# Shaping a minibinder for a nicotinamide-nucleotide amidohydrolase family protein

The target, a nicotinamide-nucleotide amidohydrolase family protein from Methanomassiliicoccales (possibly a single domain): MAASDLQELMLEKGLTLSLAESCTGGMISSSITDRPGSSAYFIGSAITYSNQSKISILGVRPETISEFGAVSRETSVEMALGASRIFDTDISASVTGIAGPDGGSVSKPIGTVWMTVTDGSRCISSVFHFDGNRDDIRTNSANALIDMIIDFVKGVL

The starting design, a 63-residue minibinder: MKIIVRVSERFGAMELYFSEDVPLEAVDRLTELRIKYRDAGGDEELRERYLREAEEYVEEFRR

Predicted structure:
Amino acid sequence: MAASDLQELMLEKGLTLSLAESCTGGMISSSITDRPGSSAYFIGSAITYSNQSKISILGVRPETISEFGAVSRETSVEMALGASRIFDTDISASVTGIAGPDGGSVSKPIGTVWMTVTDGSRCISSVFHFDGNRDDIRTNSANALIDMIIDFVKGVL
Amino acid sequence: MKIIVRVSERFGAMELYFSEDVPLEAVDRLTELRIKYRDAGGDEELRERYLREAEEYVEEFRR
């Protein structure tokens, strides 16, 4: 399981993790905390579901959302850096996307999800276009972010 | 500047990874190819074409 592999890796490296979630509604944090022992590396998360909460909690700039949208590389970077500052963790990651059934456009169809992982100094971002219904998109986002964090920590990214 | 293009075994999808300094032009172009790859569905020849286009585009940035 991806969360099992993440836990072993983070504990092996002695690293801490925080998250900034949006469309996933806390699902990724829940998947992590389902495993006993996760408190040794998982510090916390911010579930910034609204644009206002991204701004007020994570310090995402209003200009970033107005220019690029809430579902964008630029917003996901600021979300991840915000979590890094708030939780003071070695690794922080963000997810923002369009889970549907509404909200898609031609340039950002339903299933578009941006993610960023950071160690506080460098950021790697990714975009996904998941198929399926709202539950599929949210579940796939959770698995994808965990995989991305693992790859980042292993130095693949 | 880092750009990674690969196919996910978990999702069967084109995965794109960008460092912060990747220009918006490259992000936009590769994102278009990601969408086309997704929209090709089960058409393996078309998916391979879009993946090749993405890989070739990335090589242009390594010049």

The site centers on a target strand running from Cys123 to His129. On one side lie the target's Trp114 and Arg73, and on the other a helix bearing Asn143, Asp147 and Asp151. The binder lays its second strand along the central strand, flanked by its first strand, a loop and a helix.

All structures and outcomes here come from computation, and none was measured in the laboratory. Each variant is made from, and compared with, the best design so far.

## The binder's strands

What does R6F do in the binder's first strand, where Arg6 forms a salt bridge with target Asp151?

Result: A large predicted loss. The binder can no longer be placed reliably on the target, so the new contacts are unknown. A bulky, nonpolar ring may be a poor neighbor for this acidic surface.

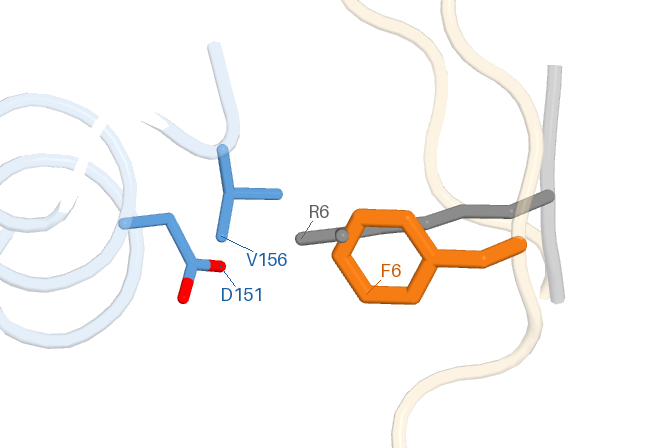
R6F near target Asp151 and Val156, with the old side chain gray, the new one orange and target residues blue. The close-ups each come from a single predicted structure, whose polar contacts are dashed; some don't hold up in repeat predictions, and the text doesn't count them.

Binder Glu15, on the second strand, rests against target Phe128. How does E15R fare?

Result: It ranks far lower. Arg15 keeps that contact, reaches target Ala144 and forms a salt bridge with target Asp147. However, binder Phe11 loses target Phe130 and Asn140, and binder Arg10 loses target Asn143, suggesting that the long side chain displaces the neighboring loop.

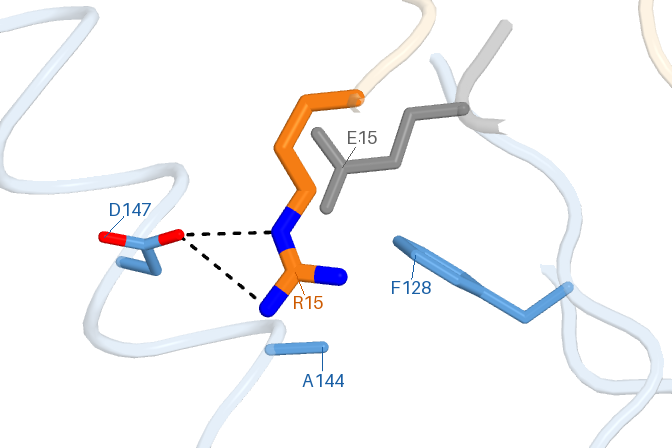
E15R with target Phe128, Ala144 and Asp147.

## The binder's helix and aromatic loop

In the binder's helix, Arg34 lies against target Phe128 and His129, hydrogen bonding to that histidine and to the backbone of target Val127. What follows from R34Y?

Result: A predicted gain, and R34Y is carried forward. Tyr34 stays against both rings and bonds to the backbone of target His129. Binder Thr31 now meets that histidine too, and binder Glu20 reaches target Val77. An uncharged residue may suit this aromatic patch better than arginine.

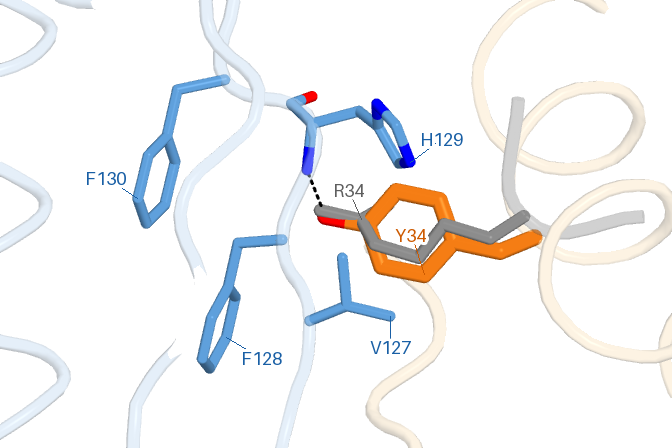
R34Y with target Val127, Phe128, His129 and Phe130.

The binder's loop residue Phe11 nestles against target Phe130, Asn140 and Ala144. What happens when F11Y adds a hydroxyl?

Result: The variant ranks lower. Tyr11 retains those neighbors and hydrogen bonds to the backbone of target Ala144, while binder Glu20 loses target Val77. The new bond may not repay the cost of taking the hydroxyl out of water.

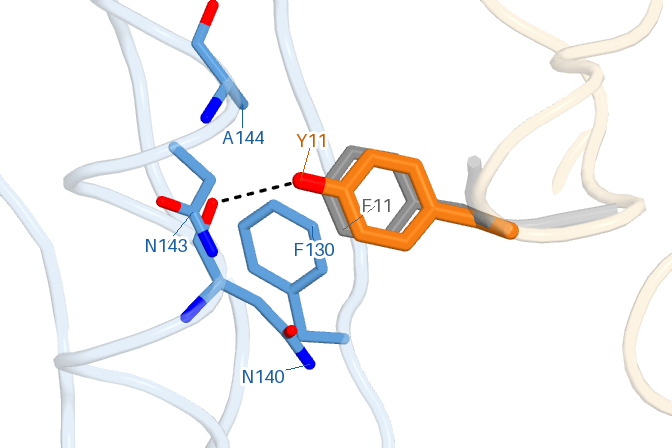
F11Y with target Phe130, Asn140, Asn143 and Ala144.

Binder Thr31 touches target His129, while binder Arg38 bonds to that residue's backbone and forms a salt bridge with target Asp131. How do the helix mutations T31S and R38M perform together?

Result: The pair ranks higher and joins R34Y in the best design so far. Both new side chains only graze the target, but binder Tyr34 gains contact with target Val127, and binder Ile35 with target Pro109. Binder Lys2 also no longer sits near the like charge of target Arg122. The helix may settle more comfortably, though neither mutation can be credited alone.

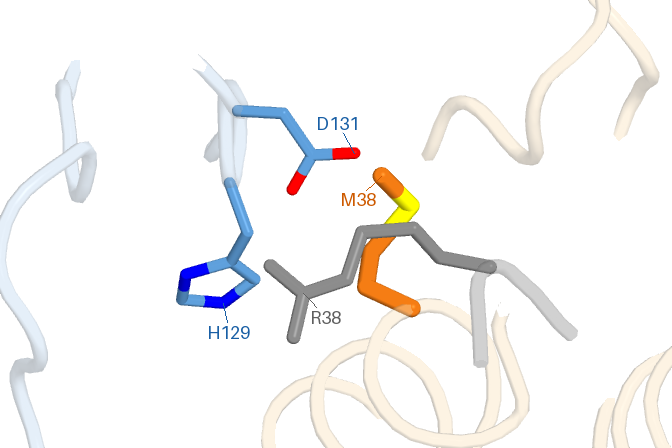
R38M with target His129 and Asp131.

With the helix altered, binder Phe11 still touches target Phe130, Asn140 and Ala144. What does F11Y do in this setting?

Result: Again a predicted loss. Tyr11 trades target Asn140 for Asn143, hydrogen bonding to the latter's backbone and to target Asp147. Binder Arg10 loses its contact with that same Asn143, so the added bonds may come at the expense of the loop's fit.

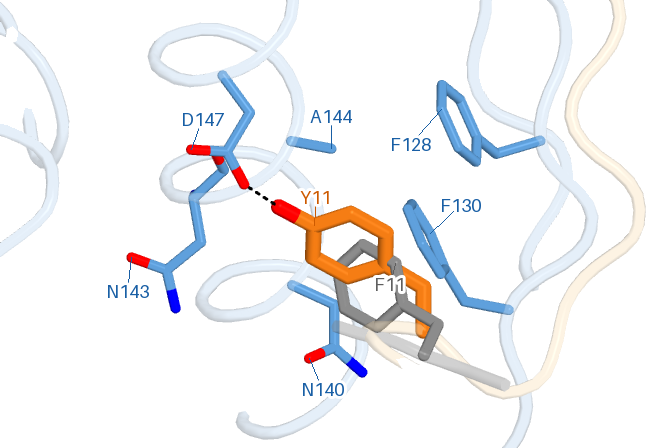
F11Y with target Phe128, Phe130, Asn140, Asn143, Ala144 and Asp147.

## The strand pairing and its flanks

Binder Leu16 hydrogen bonds through its backbone to target Ser126. What is the effect of L16N?

Result: It ranks lower. The backbone bond persists, so the contacts do not explain the drop. Asparagine is more polar and less suited to strands than leucine, which could weaken the binder's own fold.

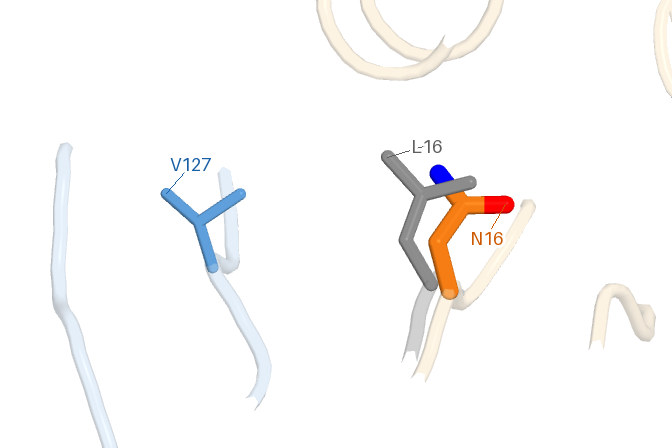
L16N beside target Val127.

Binder Lys2 touches target Leu157 and bonds to its backbone, and binder Arg6 pairs with target Asp151. What comes of combining K2R and R6V?

Result: The combination brings a predicted loss. Arg2 stays against target Leu157 but shifts its bond to the backbone of target Val156, while Val6 makes no lasting contact. Binder Ser31 gains a bond to target His129. Either mutation could be responsible.

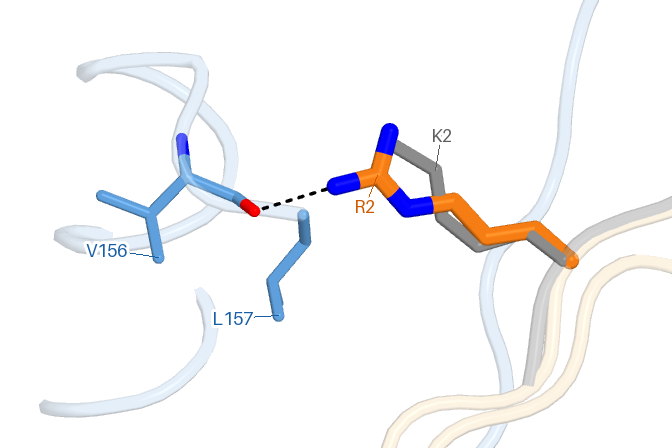
K2R with target Val156 and Leu157.

Binder Tyr34 covers target Val127, Phe128 and His129 and bonds to the histidine's backbone. How does the design respond when Y34G removes the side chain?

Result: A predicted gain, making this the best design so far. Gly34 hardly reaches the target, but binder Leu16 exchanges its bond to target Ser126 for a backbone-to-backbone bond with target Val127. Binder Phe11 adds contact with target Asn143, and binder Met38 with target Asp131. Removing the ring plausibly lets the strands pair more closely.

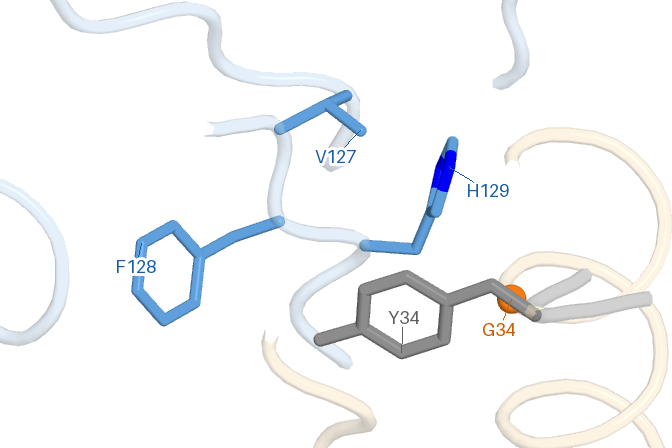
Y34G with target Val127, Phe128 and His129.

## The loop and the start of the helix

Binder Phe11 now contacts target Phe130, Asn140, Asn143 and Ala144. Where does F11Y rank from here?

Result: About level, and phenylalanine stays. Tyr11 keeps these neighbors and hydrogen bonds to target Asp147 and the backbones of target Asn143 and Ala144. As before, the bonds seem at most to offset the cost of burying a hydroxyl.

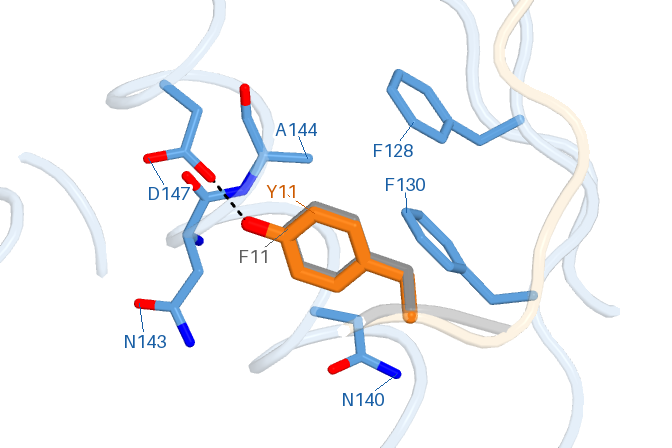
F11Y among target Phe128, Phe130, Asn140, Asn143, Ala144 and Asp147.

Val27, in the binder's helix, sits against target Trp114. What does enlarging it with V27F do?

Result: The variant ranks far lower. Phe27 touches target Arg73 as well as Trp114, and new hydrogen bonds join the backbone of binder Ser19 to target Arg73 and binder Ser31 to target His129. These additions do not explain the loss, but the ring may be too large for the space.

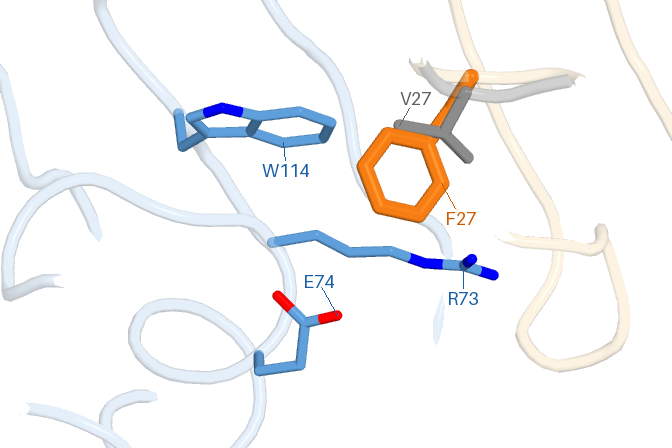
V27F with target Arg73, Glu74 and Trp114.

Nearby, binder Leu24 only brushes target Phe68, Arg73 and Glu74. How does L24F compare?

Result: The ranking is essentially unchanged, and leucine is retained. Phe24 merely skims target Arg73 and Glu74, probably lying too near the rim to matter.

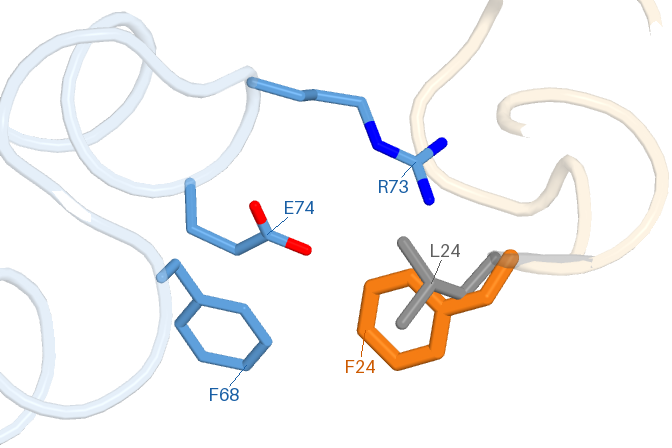
L24F with target Phe68, Arg73 and Glu74.

## Along the target's central strand

What happens when E15F puts an aromatic ring in place of binder Glu15, which leans on target Phe128?

Result: A large predicted loss. Phe15 still touches that ring, but binder Arg10 loses target Asn143, and binder Leu16 regains its earlier bond to target Ser126. E15R cost the same loop contact, suggesting that bulkier, nonacidic residues here disturb how the binder sits.

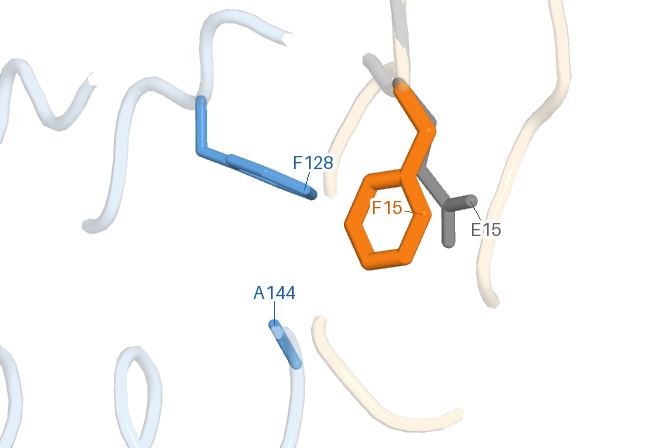
E15F with target Phe128 and Ala144.

Binder Lys2 touches target Leu157, and binder Met38 lies along target His129, Phe130 and Asp131. What do K2E and M38R do together?

Result: There is little predicted change, and neither is kept. Glu2 and binder Ile4 both lack the former contact with target Leu157. Arg38 touches target His129 and Asp131 and bonds to the backbones of target Ile110 and Phe130. The mutations may each be neutral, or their effects may cancel.

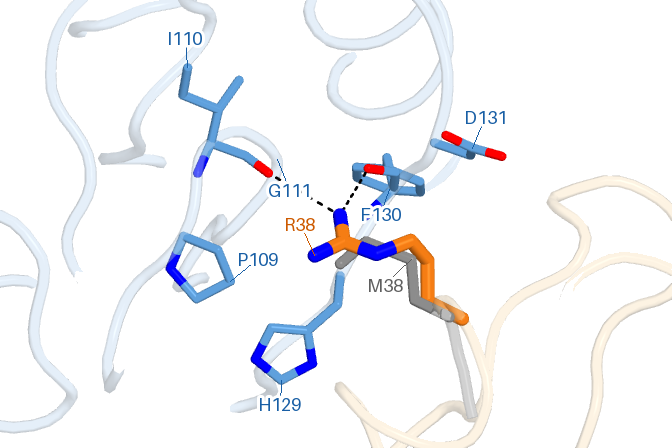
M38R with target Pro109, Ile110, Gly111, His129, Phe130 and Asp131.

## The target's acidic helix and outer loop

Binder Arg6 still forms its salt bridge with target Asp151. What is the effect of removing the charge with R6Q?

Result: It ranks about the same, so arginine remains. Gln6 has no persistent target contact, implying that the salt bridge is dispensable in this design. The loss with R6F may therefore owe more to the nonpolar ring than to the missing charge.

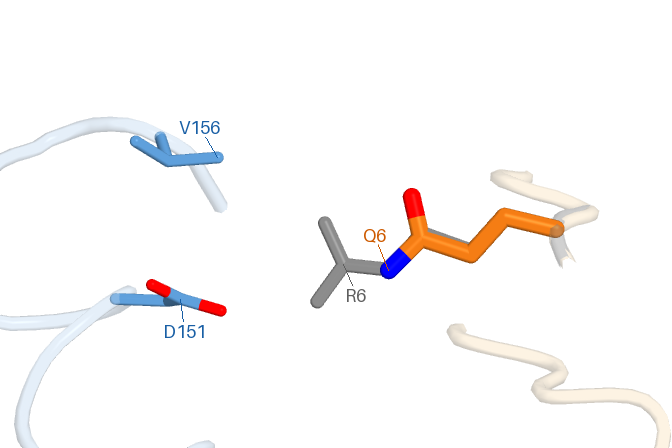
R6Q with target Asp151 and Val156.

In the binder's loop, Arg10 touches target Asn143 and forms a salt bridge with target Asp147. How does R10G fare?

Result: The ranking holds steady, and the mutation is not adopted. Gly10 makes no stable contact with the target. This salt bridge also appears to add little, perhaps because water competes for both charges.

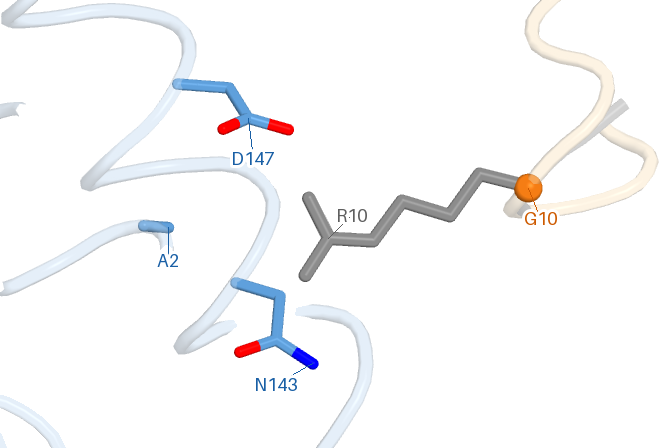
R10G with target Ala2, Asn143 and Asp147.

Binder Arg6 pairs with target Asp151, and binder Ile35 rests against target Pro109 and His129. What follows from R6K with I35P?

Result: A predicted loss. Lys6 scarcely reaches its partner, Pro35 keeps both neighbors, and binder Val27 gains target Arg73. Since position 6 tolerates glutamine, proline straining the helix is the likelier cause, although neither mutation is tested alone.

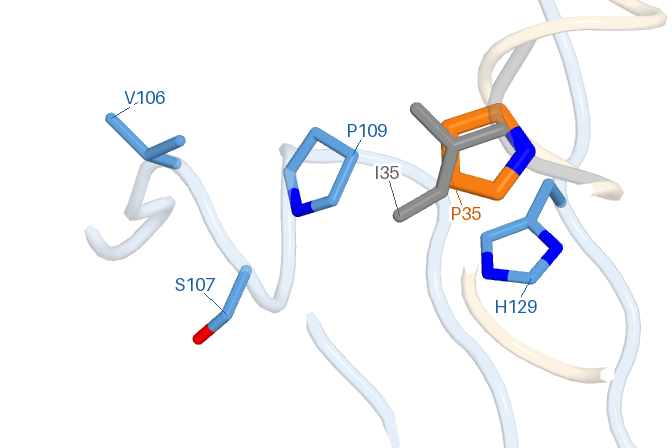
I35P with target Val106, Ser107, Pro109 and His129.

## The whole interface

The best design overall comes from the Y34G variant. Relative to the start it carries T31S, R34G and R38M, and it ranks far higher, with a confidently predicted interface.

Its sequence: MKIIVRVSERFGAMELYFSEDVPLEAVDRLSELGIKYMDAGGDEELRERYLREAEEYVEEFRR

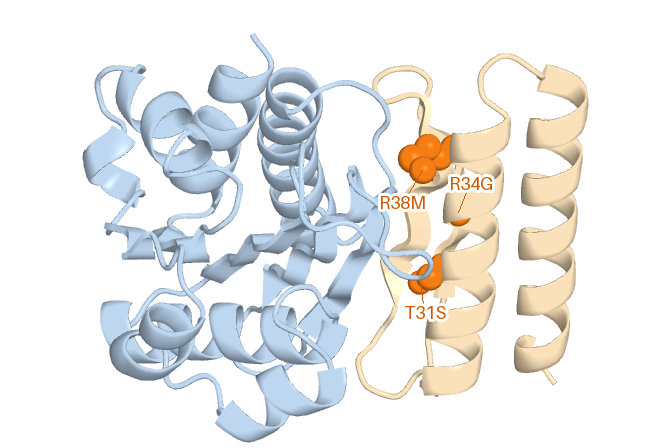
The final complex, with the target pale blue, the binder pale orange and side chains that differ from the start as orange spheres.

The predictions favor a binder that pairs its backbone with the target's central strand, joining binder Leu16 to target Val127 and binder Phe18 to target Ser125. Nonpolar contacts surround this pairing: binder Phe18 and Val27 meet target Trp114, and binder Tyr17 meets target Ile124, Met148 and Leu157, although positions 17 and 18 are never varied.

On the binder, they favor phenylalanine at 11, glutamate at 15, leucine at 16 and a compact valine at 27. The helix ranks highest with glycine at 34, alongside Ser31, Ile35 and Met38. The salt bridges from binder Arg6 and Arg10 can each be removed at little predicted cost, and extra hydrogen bonds from Tyr11 bring no gain. The predictions argue against phenylalanine at binder positions 6, 15 and 27, arginine at 15, asparagine at 16 and probably proline at 35.